# An antibody Fv against a bacterial DUF4242 domain-containing protein

Target, whose residues appear below without a prefix: MPRYIVERDFPGKLHLPTNDEGDRLCRKIVNTNAEEGVTWVHSYVSLDRTRTFCVYDAPSPEAIREVGQRNQLPVGSITEVSVLDPYFYLGTGHAGVETAAHSRLRTPWLPFSYVLA

Starting Fv, with heavy (H:) and light (L:) chains each numbered sequentially: VH: DVQLQESGPSLVKPSQTLSLTCSVTGDSQTFIAWSWIRKFPGNRLEYMGYVYKFASPYYNPSLKSRISITRDTSKNQYYLDLNSVTTEDTATYYCANLQLDYWGQGTLVTVSA VL: DIVLTQSPATLSVTPGNSVSLSCRASQSVDDYVHWYQQKSHESPRLLIKYASTLESGIPSRFRGRGRGTRFRLSINSVETEDFGMYFCQQALRYPYTFGGGTKLEIK

Predicted structure:
């Protein structure tokens, strides 16, 4: 399943309540997404609350646009991505000299910010 | 089906506040964001702004501090207030959903002395 | 703001012929362009979303294409019901902006 990051602008600053209303909205979004094969992985919100970065597994960008329209979310840019995980580079070769050279951590990545959708 | 209908005065004097109401009927609980758009004489369209249930309102900077968009969820009504109007604010005003695929019929507002 | 420039301003056509309308953005909007039709005394009607996706219920004679800064709406075999105004709109950045419109009229 392809993975996407969706960036959305909320120039008026997002405030999503952590009450029963917010819970119902979140559940409705998840159910609507599932109808088009879209899985919400997680999301990040910028500190000033004006941008969201939503991570989805979905069959296509068109599926993401469809569920975004049905969920009345702002239109956002969609970028197909793959995971770069520093733990992919941790060596397991404690047994041999040849594998010791591959145990070095080489992760130039930066921390991610994601947004709930 | 969802229907949007604008209402308000058709004539407003300069320096007054233009106040319009958008009434939503049908499956209105599916809307969490509402927009206002206006069309000037000569067919120029301007996106005015929106109110969003989970964010502060957005206003087009071209309207500066003159605009206010608010909602009353108990009445399924959404409001546009535009302060200190001039003849240049004469336009047909539309309410619409966030993605602009549902539009009201529009209401012509003339600003004239 | 992202400026959209539509051309021509007016397009005269005999029913049955085909036409193409242009919309140019002042900066890249990827495929975030929508097309609307507005007939006299009516509200705008969404025809094409995301440059090329036909809205449900819109006849297949309407086609959209483009990416970046240049977009086109094509109407194959224009019918009498197609006369009116056509607007492009960018949906990438707030505020959303519209082109100045193309009037499609009978020749």
């Amino acid at each position: 399943m392809p993975r996407y990051i969706v960036e959305r602008d909320f120039p008026g600053k997002l405030h999503l309540p952590t009450n029963d209303e917010g819970d119902r909205l979140c559940r409705k979004i998840v159910n609507t997404n599932a109808e088009e094969g879209v899985t919400w992985v997680h999301s990040y919100v910028s500190l000033d609350r004006t941008r969201t970065f939503c991570v989805y597994d979905a069959p296509s960008p068109e599926a993401i646009r469809e569920v975004g329209q049905r969920n009345q979310l702002p239109v956002g840019s969609i970028t197909e991505v793959s995971v770069l995980d520093p733990y992919f580079y941790l060596g397991t070769g404690h047994a041999g000299v040849e594998t010791a050279a591959h145990s070095r951590l080489r992760t130039p990545w930066l921390p991610f910010s994601y947004v709930l959708a | 089906d969802v229907q949007l209908q604008e209402s308000g005065p058709s004539l407003v004097k300069p320096s007054q506040t233009l106040s319009l109401t958008c009434s939503v009927t049908g499956d209105s609980q599916t809307f969490i964001a509402w927009s206002w758009i206006r069309k000037f004489p000569g067919n120029r369209l301007e996106y005015m702004g929106y109110v969003y249930k989970f964010a502060s309102p957005y206003y087009n900077p071209s309207l500066k501090s003159r605009i206010s968009i608010t909602r009353d969820t108990s009445k399924n009504q959404y409001y546009l207030d535009l302060n200190s109007v001039t003849t240049e604010d004469t336009a047909t005003y539309y309410c619409a959903n966030l993605q602009l695929d549902y539009w009201g019929q529009g209401t012509l507002v003339t600003v004239s002395a | 703001d992202i400026v959209l420039t539509q051309s021509p301003a007016t397009l005269s056509v005999t029913p049955g012929n085909s036409v193409s309308l242009s919309c140019r953005a002042s900066q890249s909007v990827d495929d975030y362009v929508h097309w609307y039709q507005q007939k006299s005394h009516e509200s705008p009607r969404l025809l094409i979303k995301y440059a090329s996706t036909l809205e449900s219920g819109i006849p297949s004679r309407f086609r959209g294409r483009g990416r970046g800064t240049r977009f086109r709406l094509s109407i194959n075999s224009v019918e009498t019901e197609d006369f009116g105004m056509y607007f492009c709109q960018q949906a990438l950045r707030y505020p959303y902006t519209f082109g100045g419109g193309t009037k499609l009229e009978i020749k």

Nothing here has been tested at the bench: the structures and all effects on binding are a model's predictions.

## CDR-H2 and the light-chain loops

Carrying H:Y50H + L:Y50M + L:Y96L, the binder is predicted to bind far more weakly than the starting design, our first reference. In the reference, L:Tyr50 of CDR-L2 lies against Arg65, H:Tyr50 of CDR-H2 only grazes Phe10, Pro11 and Gly12, and L:Tyr96 of CDR-L3 makes no consistent contact. The variant has no reliable placement on the target, so there are no new contacts to read. Losing the ring beside Arg65 is one suspect, but this trial cannot separate the three substitutions.

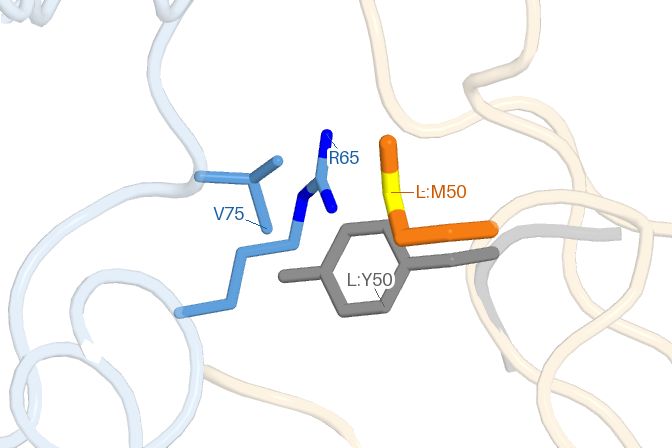
L:Y50M near Arg65 and Val75, with the old side chain gray, the new one orange and target residues blue. Here and below, any dashes link polar atoms that lie close in one sampled model; only those that persist from model to model count as bonds in the text.

I'd call H:F31T + H:S56L + L:D31Q neutral for predicted binding. In CDR-H1, H:Thr31 only brushes Gln72, where the phenylalanine rested firmly. H:Leu56 in CDR-H2 loses serine's side-chain hydrogen bond to the Gly12 backbone but keeps the main-chain bonds to Gly12 and Lys13. In CDR-L1, L:Gln31 replaces a salt bridge to Arg65 with simple contact. Elsewhere, H:Gln99 reaches Val75 and L:Tyr32 stops leaning on Gly76. Either these changes are minor or they cancel, and the reference stays.

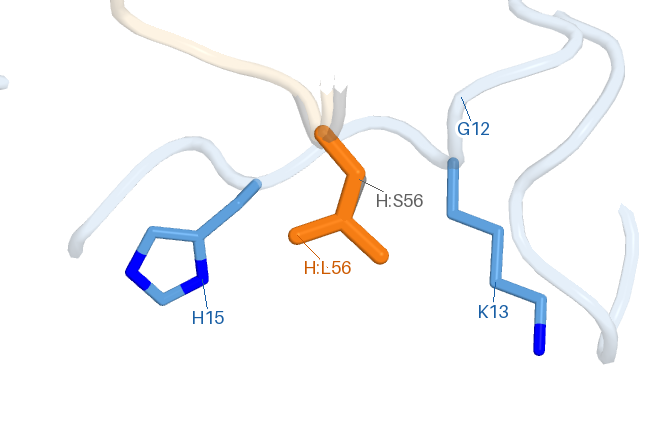
H:S56L with Gly12, Lys13 and His15.

Judged against the reference, the H:S56Y variant's modelled hold is neither firmer nor looser. The tyrosine gives up serine's side-chain contacts with Gly12 and lies against His15 instead, while the main-chain hydrogen bonds to Gly12 and Lys13 persist. This position seems to bind through its backbone, which would explain why a much larger side chain makes so little difference.

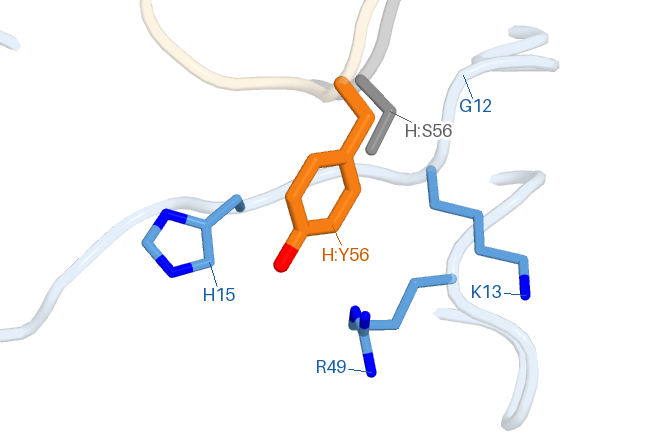
H:S56Y with Gly12, Lys13, His15 and Arg49.

The L:A91V variant is expected to keep the affinity of the reference. Neither alanine nor valine at this CDR-L3 position engages the target consistently, so the added bulk appears to be accommodated without contributing anything.

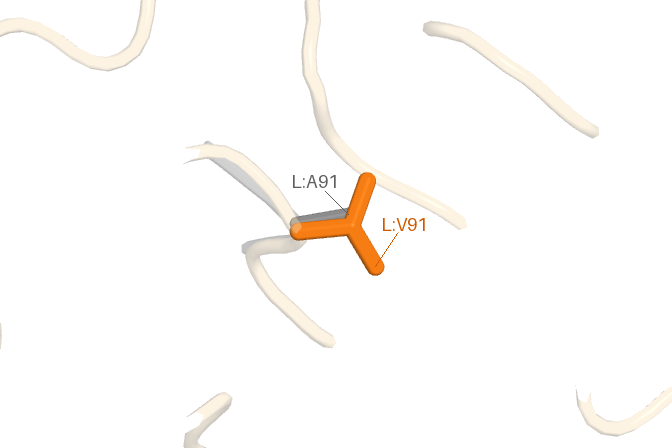
L:A91V, with no target residue close enough to be drawn.

Carrying H:S56N, the binder is essentially unchanged in predicted binding. Asparagine reproduces what serine does: it touches Gly12, hydrogen-bonds to that residue's backbone and preserves the main-chain pairing with Gly12 and Lys13. One small polar residue stands in for another, and the starting design remains the reference.

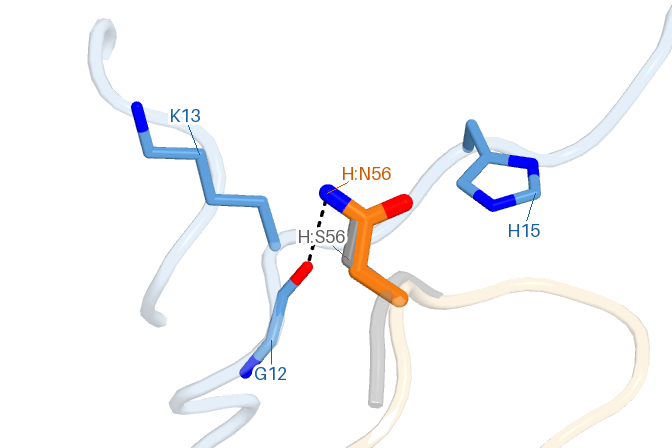
H:S56N beside Gly12, Lys13 and His15.

## Around Arg65 and Pro11

I'd call L:Y50V a heavy loser for predicted binding. With this substitution alone, the model can no longer settle on a binding mode. Tyrosine offers Arg65 a broad aromatic face, a good partner for arginine's long chain and flat, charged tip, and a short, branched valine presumably cannot cover it. A change at this position could therefore have been enough to sink the first trial.

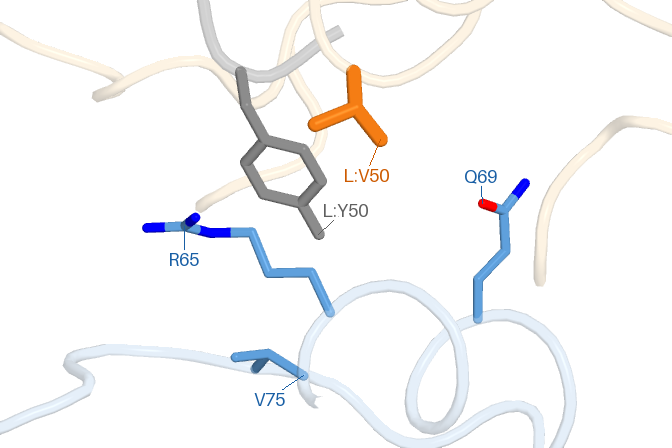
L:Y50V with Arg65, Gln69 and Val75.

Judged against the reference, the H:Y58K variant's computed hold is far looser. H:Tyr58 in CDR-H2 rests on Pro11, and with lysine there the complex has no dependable arrangement. Aromatic rings stack well on proline, so I infer that a flexible, charged chain is a poor replacement for that flat surface.

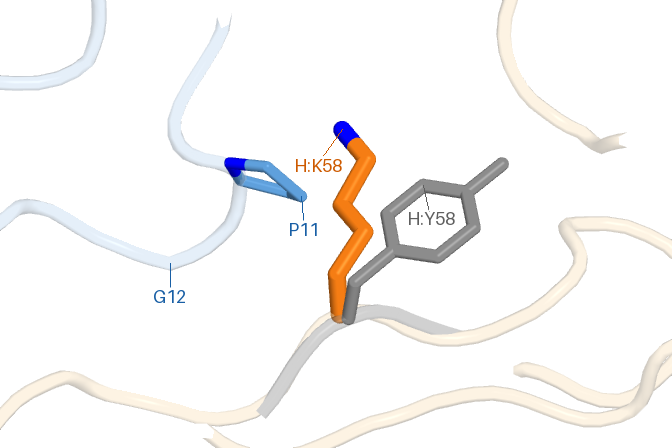
H:Y58K near Pro11 and Gly12.

The L:Y32R variant should, by prediction, retain the reference's affinity. L:Tyr32 in CDR-L1 leans on Gly76 and hydrogen-bonds to the backbone of Gly76 and Ser77. Arginine shifts the hydrogen bonding to the backbone of Val75 and Gly76, while bringing its positive charge close to Arg65. The new bonds may offset that repulsion, suggesting that this strand accepts different hydrogen-bond donors. The tyrosine stays.

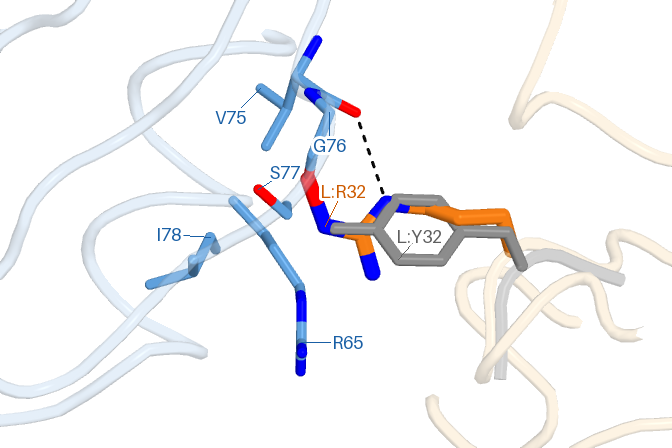
L:Y32R with Arg65, Val75, Gly76, Ser77 and Ile78.

## CDR-H3 and the surface from Arg65 to Pro74

Carrying H:L98F, the binder is improved in predicted binding. Leucine at this CDR-H3 position contacts Leu73 and Pro74. Phenylalanine keeps both, extends onto Gln72 and forms a hydrogen bond to Gln72 through its own backbone, while the framework residue L:Lys49 settles against Gln69. The broader ring probably covers this partly hydrophobic target loop more completely. This variant becomes the reference.

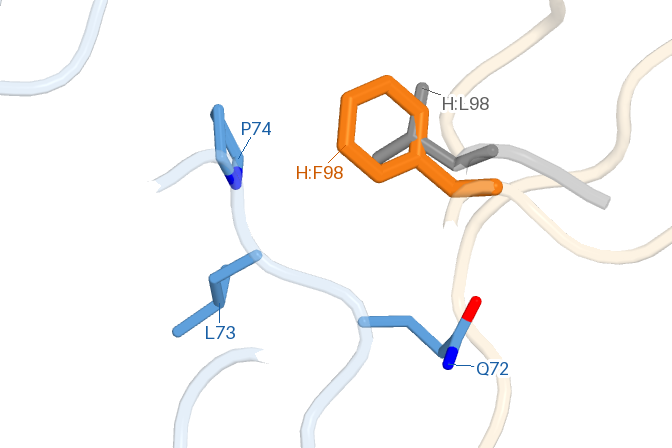
H:L98F with Gln72, Leu73 and Pro74.

I'd call H:I32F + H:Y52F + H:F98L a loser for modelled binding. In CDR-H1, H:Phe32 touches Leu25 as the isoleucine does. In CDR-H2, H:Phe52 stays against Phe10 but lacks the hydroxyl that bonds to the Gln72 backbone. The restored H:Leu98 only skims Gln72 and Pro74, and the backbone hydrogen bonds from H:Phe98 and H:Gln99 to Gln72 both disappear. Given the previous trial, the reversion likely explains some of the loss, though the other substitutions may share in it. H:Phe98 is retained.

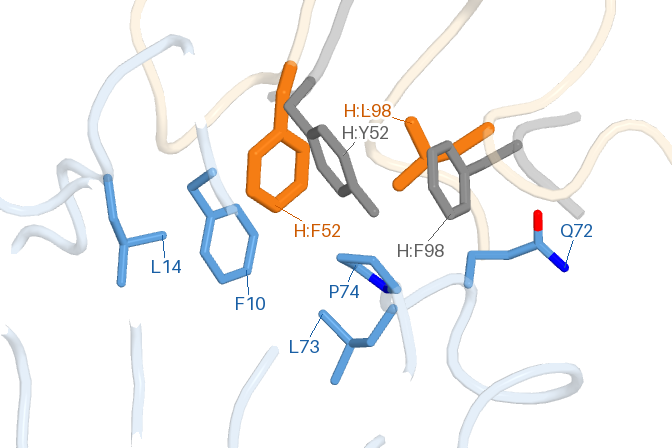
H:F98L and H:Y52F with Phe10, Leu14, Gln72, Leu73 and Pro74.

Judged against the reference, the L:Y50Q variant's predicted hold is much looser. Once again, removing the tyrosine from Arg65 leaves the Fv without a well-defined position. Glutamine is polar and reaches farther than valine, yet fares as poorly. Together with the methionine-containing variant, this points to the aromatic ring as the likely requirement.

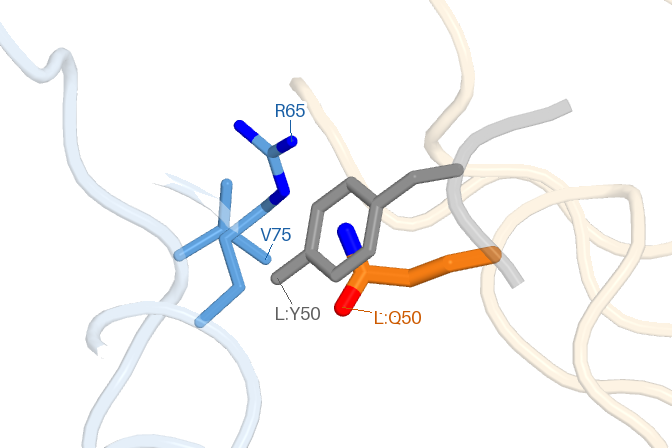
L:Y50Q near Arg65 and Val75.

The H:Q99S variant is predicted to gain affinity for the target. In the reference, H:Gln99 of CDR-H3 lies against Gln69 and Gln72, bonds to Gln72 through its main chain and reaches the Leu73 backbone with its side chain. Serine gives up the Leu73 bond, stays against Gln69 and hydrogen-bonds to that residue's backbone. The contacts alone do not explain the gain, although a short side chain may fit more easily here and has less freedom to lose on binding. H:Ser99 joins H:Phe98 in the new reference.

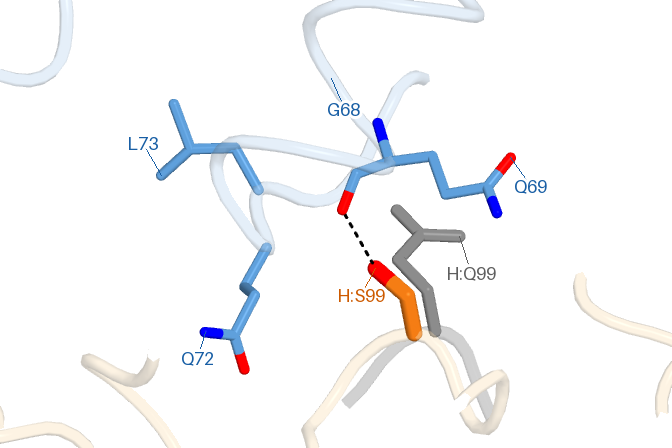
H:Q99S with Gly68, Gln69, Gln72 and Leu73.

## The Phe10–Leu16 loop and Gln72

Carrying H:F54I + H:S56G + L:D30E, the binder is improved in computed binding. H:Phe54 in CDR-H2 lies against Pro17, Glu21 and Leu25, whereas isoleucine nestles among Phe10, Leu14 and Leu16, keeping the main-chain pairing with His15. H:Gly56 sheds serine's side-chain contacts but still bonds to Gly12 and Lys13. Neither aspartate nor glutamate at L:30 in CDR-L1 makes a lasting contact.

Nearby, H:Ala55 gains contact with Phe10 and H:Tyr52 with Pro74, while L:Tyr94 loses a hydrogen bond to the Asp9 backbone. A better hydrophobic fit around H:Ile54 is a plausible explanation, but no variant isolates it. All three substitutions pass into the reference.

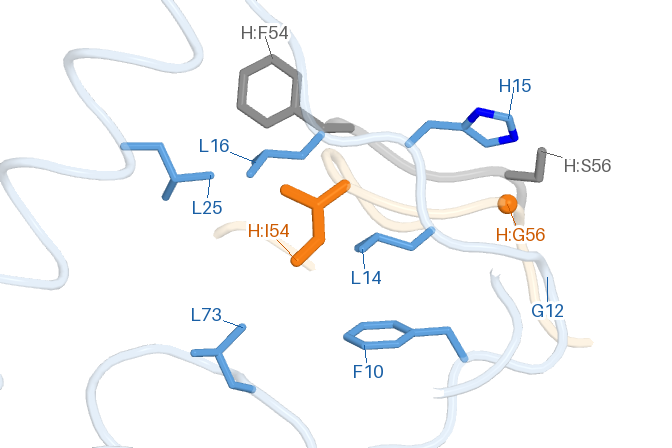
H:F54I and H:S56G with Phe10, Gly12, Leu14, His15, Leu16, Leu25 and Leu73.

I'd call H:Y50L a loser for expected binding. H:Tyr50 makes only glancing contact with Pro11, and leucine makes none consistently. H:Ile32 picks up Leu73, but H:Tyr52 loses its hydrogen bond to the Gln72 backbone. I suspect H:Tyr50 helps position its neighbours, a role that histidine may also have disturbed in the first trial. The tyrosine is kept.

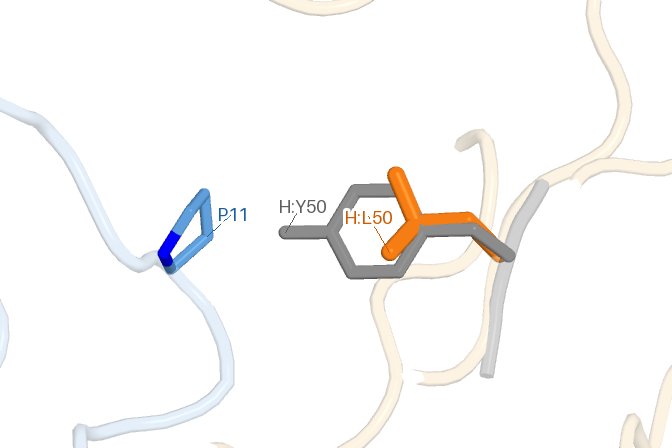
H:Y50L near Pro11.

Judged against the reference, the H:N97S variant's predicted hold is about as firm. H:Asn97 in CDR-H3 touches and hydrogen-bonds to Gln72, which the shorter serine scarcely reaches. H:Asp101 forms a hydrogen bond to Gln72 instead, possibly compensating, and L:Tyr32 eases away from Gly76. The substitution is not carried forward.

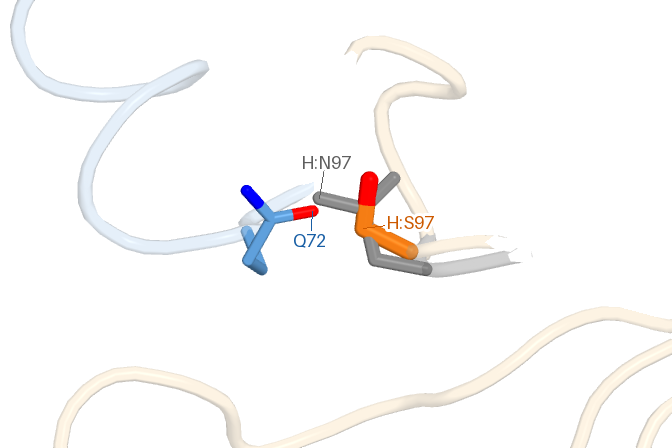
H:N97S beside Gln72.

## The assembled interface

The best design carries H:F54I + H:S56G + H:L98F + H:Q99S + L:D30E. It is predicted to bind far better than the starting Fv, and its interface is modelled with confidence.

Final sequence: VH: DVQLQESGPSLVKPSQTLSLTCSVTGDSQTFIAWSWIRKFPGNRLEYMGYVYKIAGPYYNPSLKSRISITRDTSKNQYYLDLNSVTTEDTATYYCANFSLDYWGQGTLVTVSA VL: DIVLTQSPATLSVTPGNSVSLSCRASQSVEDYVHWYQQKSHESPRLLIKYASTLESGIPSRFRGRGRGTRFRLSINSVETEDFGMYFCQQALRYPYTFGGGTKLEIK

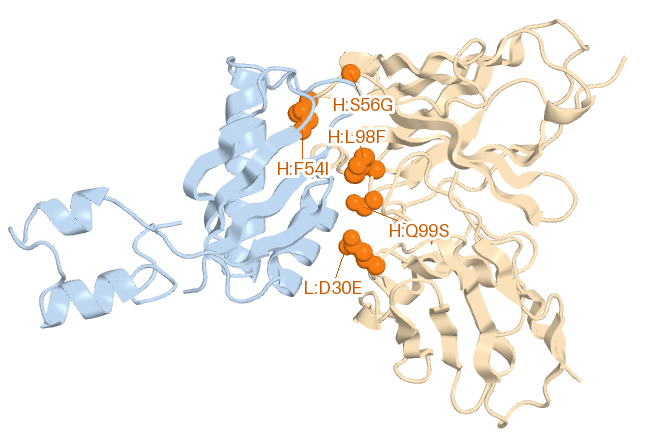
The final complex, with the target pale blue, the binder pale orange and side chains that differ from the start as orange spheres.

The predictions favor tyrosines at L:50, against Arg65, and at H:58, against Pro11. Valine or glutamine at the first and lysine at the second are the clearest things to avoid. H:Tyr50 is also worth keeping despite its slight contact, apparently as support for H:Tyr52, which spans Phe10, Pro74 and the Gln72 backbone.

In CDR-H3, they favor an aromatic residue at H:98 over Gln72, Leu73 and Pro74, followed by a small polar one at H:99. In the final model, H:Ser99 hydrogen-bonds to both Gln69 and Gln72. H:Asp101, L:Lys49 and L:Glu55 also bond to Gln69, while salt bridges link L:Asp31 to Arg65 and L:Lys49 to Glu66.

Along CDR-H2, the favored designs preserve main-chain pairing with Gly12, Lys13 and His15. A hydrophobic side chain at H:54 suits Phe10, Leu14 and Leu16, though isoleucine was only tried alongside other substitutions. There is more freedom at H:56, and the substitutions tried at L:32, L:91 and H:97 are tolerated without predicted gain.